# Side-chain substitutions in a minibinder against a Mob1/phocein family protein

This site on a bilaterian Mob1/phocein family protein poses a mixed chemical problem. Its helices present aliphatic and aromatic side chains among arginines, histidines and acidic residues, so a binder must cover nonpolar surface while accommodating nearby charges.

Target sequence: MISVSIEVCFSDIPFPKDFRQICKKILTRLFRVFVHVYIHHFDRLIDIGAEPHVNTLYKHFYFFVTEHSMVSSKELEALKEMTERLLESSHNRRFRHVQAKLVG

Starting binder, 89 residues: MSSKERFEIAFIFFLLIALAGGVPTEKIKRFLERFRKIEASGGSQSKAKKSLMEEIIDALPDNDFKFLEGLSAKELKELLRTFLKYARQ

The two are predicted to dock like this:
């Protein structure tokens, strides 16, 4: 999310001791926004022409939260099949070899 | 990340929240039109960007957002305003 901006801006409020846990809570809520939109508002997302942009944002978000373990595997299951299809349909060269390993 | 990329990401995120909250598609399209004008115009855009993002927040309905662990509309709006304040830094 915007963790770099938080570290640069010093206010009179001290950094919380459990900063990582606060970030996890925020990022899990952000993930739930993606879940809600993809499950319940996908047709509207297409109607406004935003689907490609949202897909790109979600991929970046997904890789960030999985790399840093910021969202639990249990939460991520809500979009597991959609995520797999999104990464599978990508013509991104990096993710094509990962998909091939799942044949079996 | 450029200032243009940060604004685009923040705008898309606020738009998703509005969509999830049930803001009508016509309003969503009007926010998109304003976003595109800001992106096309050049020059100083700080006030227009802030006005757009605050209008998206104000458009959120007054119902609870249960899918976000029961956040009230008031709590969500305050969170988004705080985010907007720090994102400008």
């Amino acid at each position: 999310m915007i963790s770099v901006s938080i570290e640069v801006c010093f206010s009179d409020i001290p950094f919380p001791k459990d900063f990582r846990q606060i970030c996890k809570k925020i990022l899990t809520r952000l993930f739930r926004v993606f879940v809600h939109v993809y499950i319940h508002h996908f047709d509207r997302l297409i109607d406004i022409g935003a689907e490609p942009h949202v897909n790109t944002l979600y991929k970046h978000f997904y890789f960030f939260v999985t790399e840093h373990s910021m969202v639990s595997s249990k939460e991520l299951e809500a979009l597991k099949e959609m995520t797999e299809r999104l990464l599978e349909s990508s013509h991104n060269r990096r993710f094509r070899h990962v998909q091939a390993k799942l044949v079996g | 990340m450029s200032s243009k990329e940060r604004f685009e990401i923040a705008f898309i995120f606020f738009l998703l929240i509005a969509l999830a909250g049930g803001v009508p598609t016509e309003k969503i399209k009007r926010f998109l039109e304003r976003f595109r004008k800001i992106e096309a115009s050049g020059g100083s855009q700080s006030k227009a960007k802030k006005s757009l993002m605050e209008e998206i927040i104000d458009a959120l309905p007054d119902n609870d957002f249960k899918f976000l662990e029961g956040l009230s509309a008031k709590e969500l709006k305050e969170l988004l305003r705080t985010f907007l304040k720090y994102a400008r830094q």

All structures are computed, and every effect on binding is judged from these models rather than measured. Each round modifies the parent, the best design up to that point.

## Round 1: E to D at position 8, A to L at position 87

Predicted binding strength for this variant is higher than for the starting design, and it becomes the parent. Neither residue, in helix 1 and a loop respectively, contacts the target steadily before or after. Binder L68 gains a backbone hydrogen bond to target R29, so any benefit appears indirect.

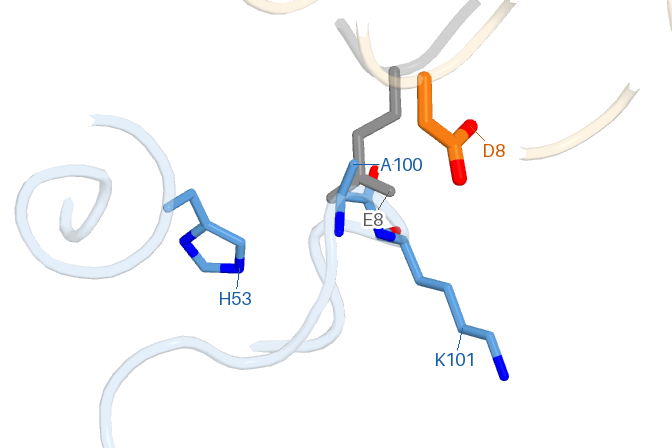
E to D at position 8 near target H53, A100 and K101, with the old side chain gray, the new one orange and target residues blue. Throughout, dashed lines are the polar contacts of just the one model drawn; a bond that most other predictions lack is treated as absent in the text.

## Round 2: F to L at position 13, K to E at position 29

The binder's modelled hold on the target is weaker, and the parent stays. In helix 1, F13 spans target L30, F34 and L57, whereas the smaller leucine reaches only L30. In helix 2, glutamate keeps K29's contact with target I48 but loses the salt bridge to target D47. Either loss could matter.

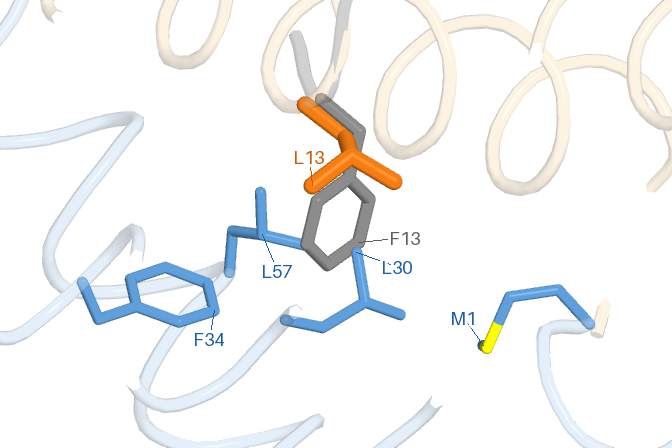
F to L at position 13, with target L30, F34 and L57.

## Round 3: L to I at position 15, K to R at position 85

Predicted association improves greatly, and both substitutions are carried forward. I15, in helix 1, grazes target I48, where leucine made no steady contact; position 85, in helix 4, still makes none. Binder L19 and L32 now also meet I48, while L19 stops resting against target H41. Better burial of I48 may explain the gain.

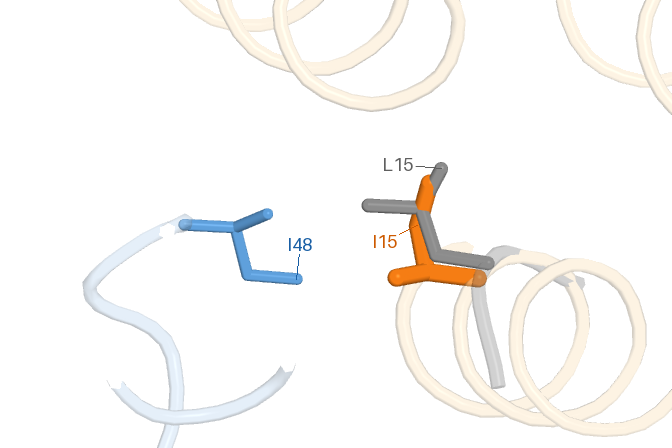
L to I at position 15, with target I48.

## Round 4: F to N at position 67, L to A at position 71

Computed affinity falls sharply, so the parent is kept. In the binder's loop, F67 lies against target R32, V33 and H36, with a backbone hydrogen bond to R32, and L71 lies against target R29. Asparagine only brushes R32 and alanine only brushes R29, while binder L68 also loses R29. The smaller side chains probably leave this patch poorly covered.

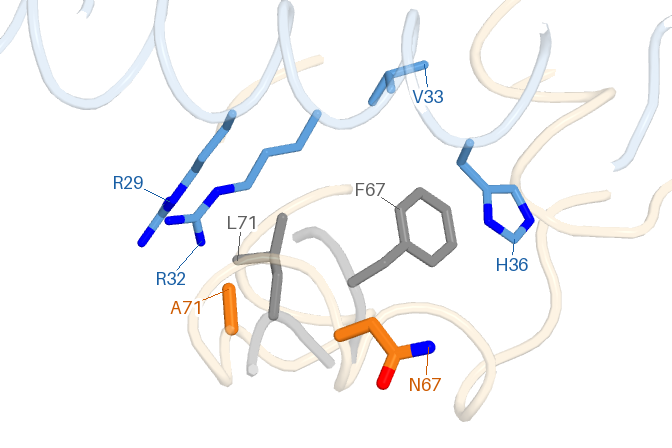
F to N at position 67 and L to A at position 71, with target R29, R32, V33 and H36.

## Round 5: L to E at position 16, L to M at position 19

This variant is predicted to bind far less favorably than the parent and is set aside. Within helix 1, L16 sits against target F34, V37 and V54; glutamate loses V37 and brings a charge into nonpolar surroundings, which is likely costly. M19 gains side-chain contact with target H41 and L45 but loses V37 and the backbone hydrogen bond to H41.

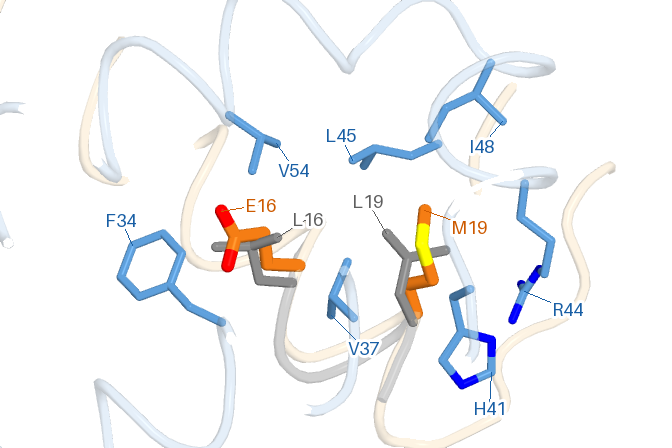
L to E at position 16 and L to M at position 19, with target F34, V37, H41, R44, L45, I48 and V54.

## Round 6: L to V at position 19, Y to A at position 86

These substitutions greatly decrease predicted affinity and are dropped. The shorter valine touches target V37, H41 and L45, but gives up leucine's side-chain contacts with R44 and I48 and its backbone bond to H41. Position 86, in helix 4, has no steady target contact, although removing its ring could affect the binder's fold.

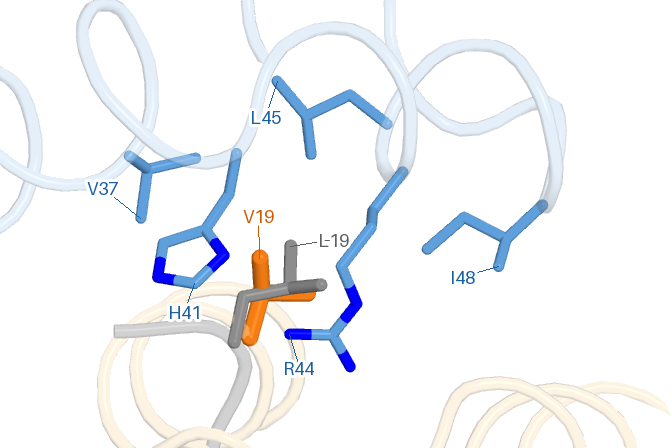
L to V at position 19, with target V37, H41, R44, L45 and I48.

## Round 7: I to V at position 28, K to M at position 29

Predicted binding strength is much lower than for the parent, which remains. Both helix 2 positions still meet target I48, but neutral methionine cannot form the salt bridge to target D47. That loss alone seems insufficient, since the variant with glutamate here fares less badly.

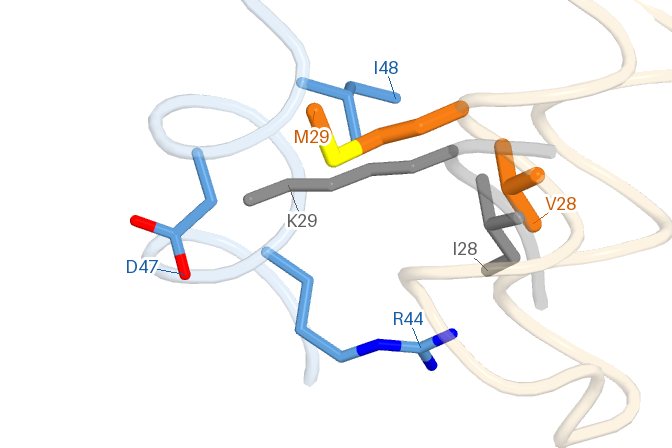
I to V at position 28 and K to M at position 29, with target R44, D47 and I48.

## Round 8: A to R at position 20, K to R at position 29

The modelled hold is far weaker, and the parent stays. No reliable binding geometry emerges, so new contacts cannot be assigned. A20, in helix 1, rests against target H36, where arginine may be too bulky. Position 29 keeps its positive charge but changes shape.

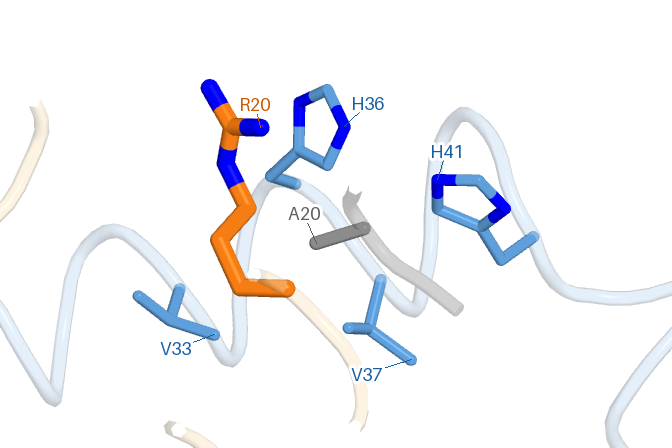
A to R at position 20, with target V33, H36, V37 and H41.

## Round 9: F to Y at position 67, L to I at position 71

Predicted association deteriorates markedly, and neither substitution is kept. Tyrosine retains target H36 but loses R32 and V33, while isoleucine loses target R29. Farther away, binder F13 leaves target F34 and L57. An added hydroxyl and a shifted branch thus seem enough, together, to unsettle the wider interface.

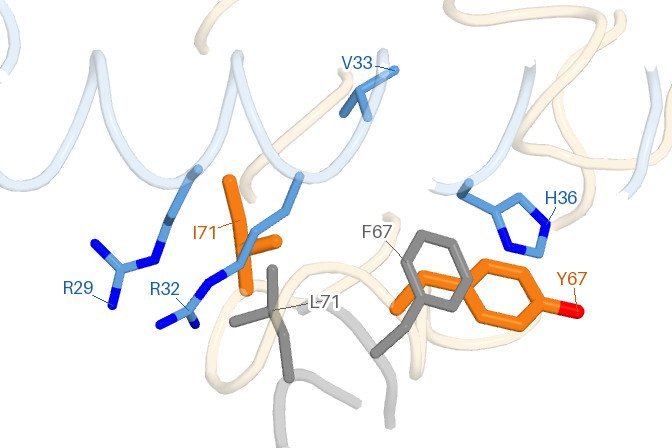
F to Y at position 67 and L to I at position 71, with target R29, R32, V33 and H36.

## Round 10: L to I at position 16, A to D at position 20

Computed affinity falls steeply, leaving the parent in place. The model cannot place this binder with confidence. Isoleucine may fit the patch around target F34, V37 and V54 less well than leucine, and aspartate adds size and charge beside target H36.

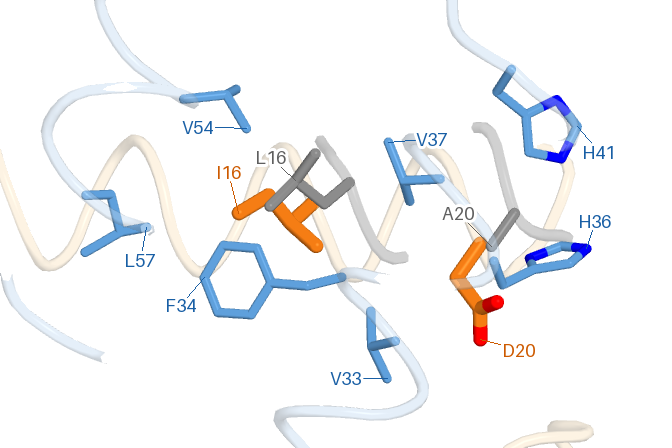
L to I at position 16 and A to D at position 20, with target F34, H36, V37 and V54.

## Round 11: I to T at position 12, S to P at position 44

This variant is predicted to bind more favorably and becomes the parent. In helix 1, threonine preserves isoleucine's contact with target L57, while also touching and hydrogen-bonding to target H53. Its methyl and hydroxyl groups plausibly suit this boundary between nonpolar and polar surface. Binder position 44, in a loop, makes no steady contact either way, but an indirect contribution from proline remains possible.

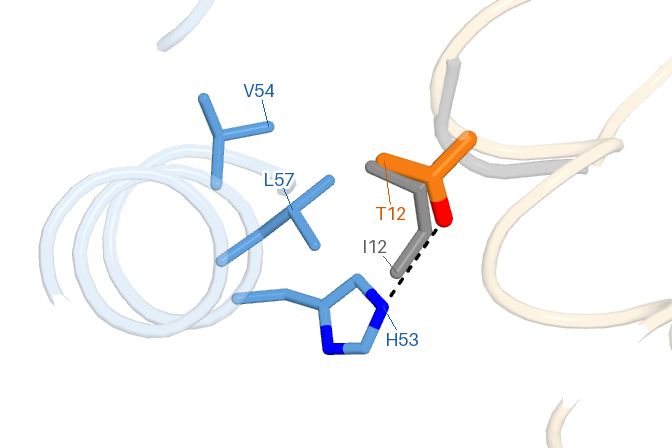
I to T at position 12, with target H53, V54 and L57.

## Round 12: A to M at position 20, F to G at position 67

These substitutions strongly decrease predicted affinity and are discarded. Methionine adds target V33 to alanine's contact with H36, but glycine abandons both and only skims target R32. Binder L68 and E69 lose their polar bonds to target R29, suggesting that the loop loosens without its aromatic ring.

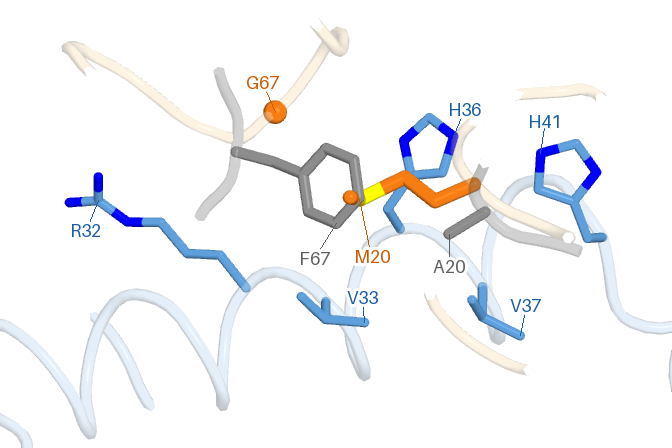
A to M at position 20 and F to G at position 67, with target R32, V33 and H36.

## Round 13: L to V at position 71, L to S at position 79

Predicted binding strength is lower than for the parent, which is retained. Valine hardly reaches target R29, and serine, in helix 4, loses leucine's faint contact with it. Binder E69 gains a salt bridge to target R32, but this apparently does not offset the thinner cover and the lost backbone bonds of binder F67 and L68.

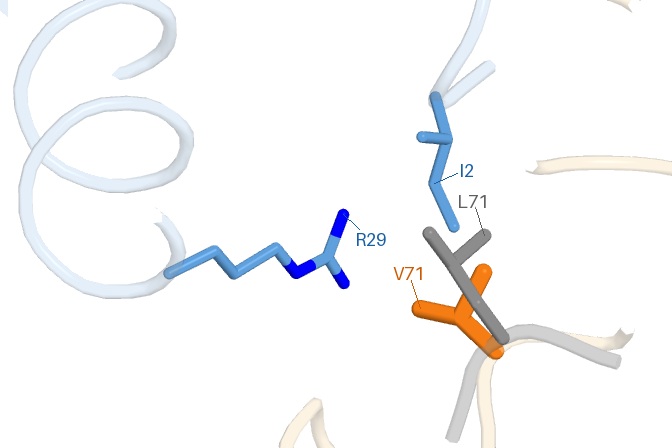
L to V at position 71, with target I2 and R29.

## Round 14: T to K at position 25, K to Y at position 29

The modelled hold is much weaker, so the parent stands. The predicted arrangement is too uncertain to show contacts. In helix 2, lysine replaces a hydrogen-bond partner of target R44 with a like charge, and tyrosine cannot form a salt bridge to target D47; both are plausible penalties.

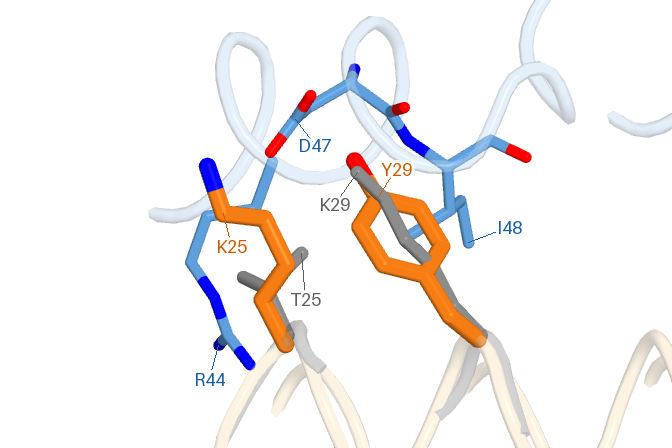
T to K at position 25 and K to Y at position 29, overlaid on the parent's pose, with target R44, D47 and I48.

## Round 15: I to T at position 15, L to F at position 19

Predicted association deteriorates severely, and the pair is rejected. No dependable complex results. The parent's L19 nestles among target V37, R44, L45 and I48, where a rigid ring may not fit, while threonine adds polarity near I48.

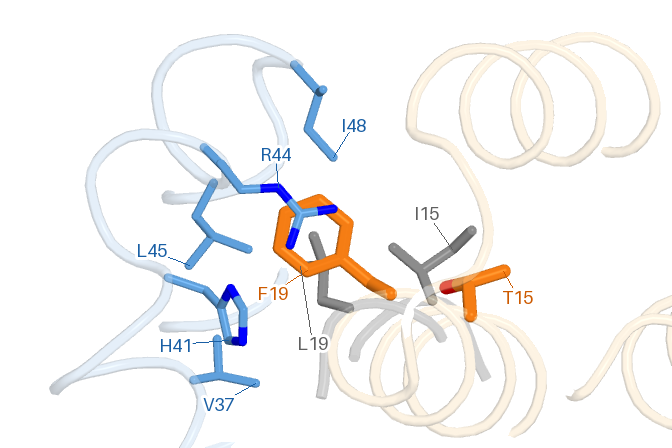
I to T at position 15 and L to F at position 19, with target V37, H41, R44, L45 and I48.

## Round 16: I to M at position 9, E to Q at position 69

Computed affinity falls, and the parent is kept. In helix 1, methionine keeps target L57 and adds H60. In the loop, glutamine removes a like-charge approach to target E75 but trades the salt bridge with target R29 for a backbone hydrogen bond. The trade may be unfavorable, although binder F13, L19 and A20 also lose contacts.

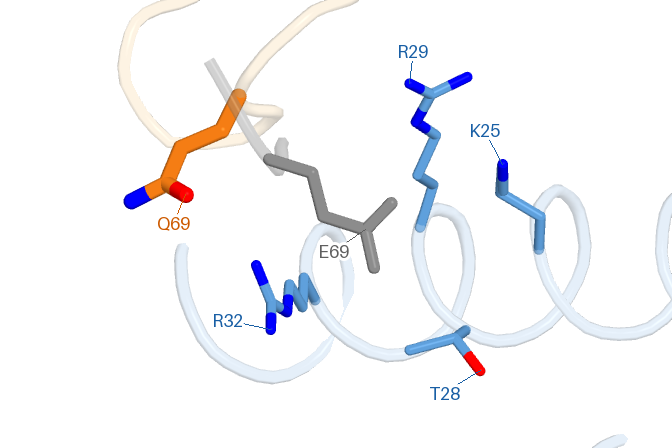
E to Q at position 69, with target K25, T28, R29 and R32.

## Round 17: D to S at position 8, L to Q at position 19

This variant is expected to bind far less favorably and is not carried forward. Its placement on the target is unresolved. D8 only grazes target H53, so the likelier cause is a polar amide in leucine's largely nonpolar niche.

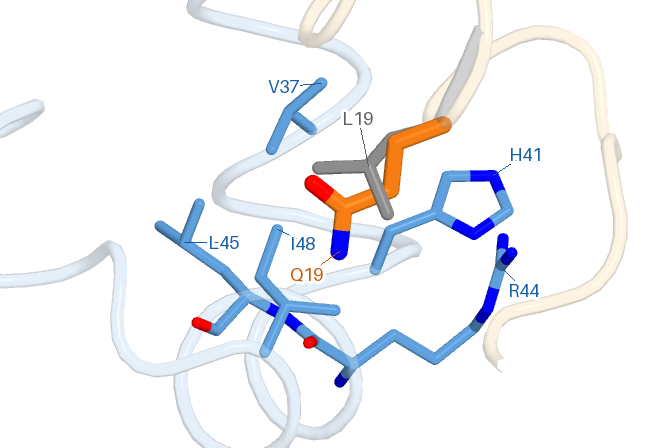
L to Q at position 19, overlaid on the parent's pose, with target V37, H41, R44, L45 and I48.

## Round 18: L to D at position 19, A to L at position 20

These substitutions sharply decrease predicted affinity, and the parent remains. Again, no trustworthy geometry is found. Aspartate would put a charge against target V37, L45 and I48, and leucine may crowd target H36.

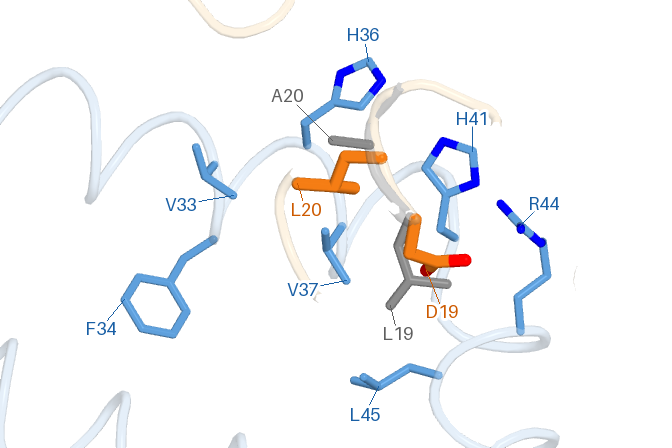
L to D at position 19 and A to L at position 20, overlaid on the parent's pose, with target H36, V37, H41, R44 and L45.

## Round 19: E to Q at position 69, L to N at position 71

Predicted binding strength is lower than for the parent, and neither substitution is adopted. Glutamine lies against target R32 with no salt bridge to R29, which asparagine only brushes. Binder F67 and L68 lose their backbone bonds, consistent with a less secure loop.

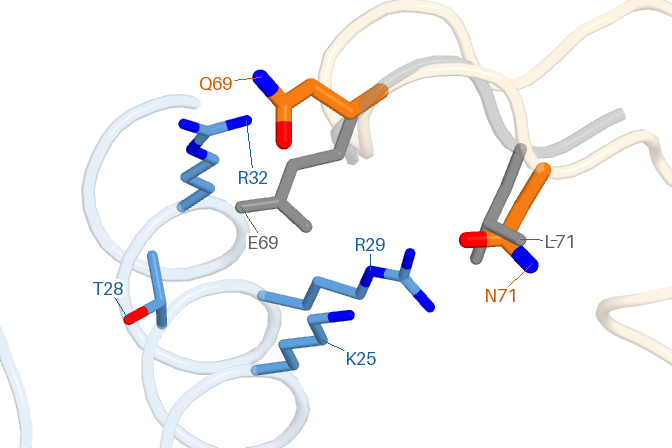
E to Q at position 69 and L to N at position 71, with target K25, T28, R29 and R32.

## The resulting design

The best design comes from round 11 and combines the substitutions of rounds 1, 3 and 11. Its interface is modelled with confidence, and its predicted binding is far stronger than that of the starting design.

Best binder: MSSKERFDIAFTFFILIALAGGVPTEKIKRFLERFRKIEASGGPQSKAKKSLMEEIIDALPDNDFKFLEGLSAKELKELLRTFLRYLRQ

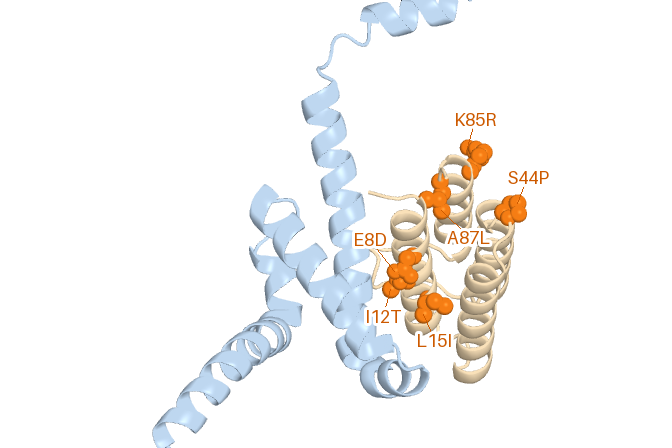
The whole complex, with the target pale blue, the binder pale orange and side chains that differ from the start as orange spheres.

## What the predictions favor at this site

Because substitutions come in pairs, preferences at single positions are inferences.

In binder helix 1, the predictions favor a nonpolar face: aromatic F13 across target L30, F34 and L57, L16 against target F34, V37 and V54, and L19 among target V37, R44, L45 and I48. Small A20 suits target H36, and T12 offers a hydrogen bond to target H53.

Binder I28 and L32, with a light touch from I15, cover target I48. Beside them, the models favor binder T25 hydrogen-bonding to target R44 and binder K29 pairing with target D47.

In the binder's loop, they favor F67 over target R32, V33 and H36, with L68, L71 and acidic E69 around target R29.

The predictions argue against charge at binder position 16, added bulk at 20, and neutralizing 69. Every variant that replaces binder L19, K29, F67 or L71 fares worse in the models, even with a close chemical relative, which suggests that shape matters here alongside hydrophobicity and charge.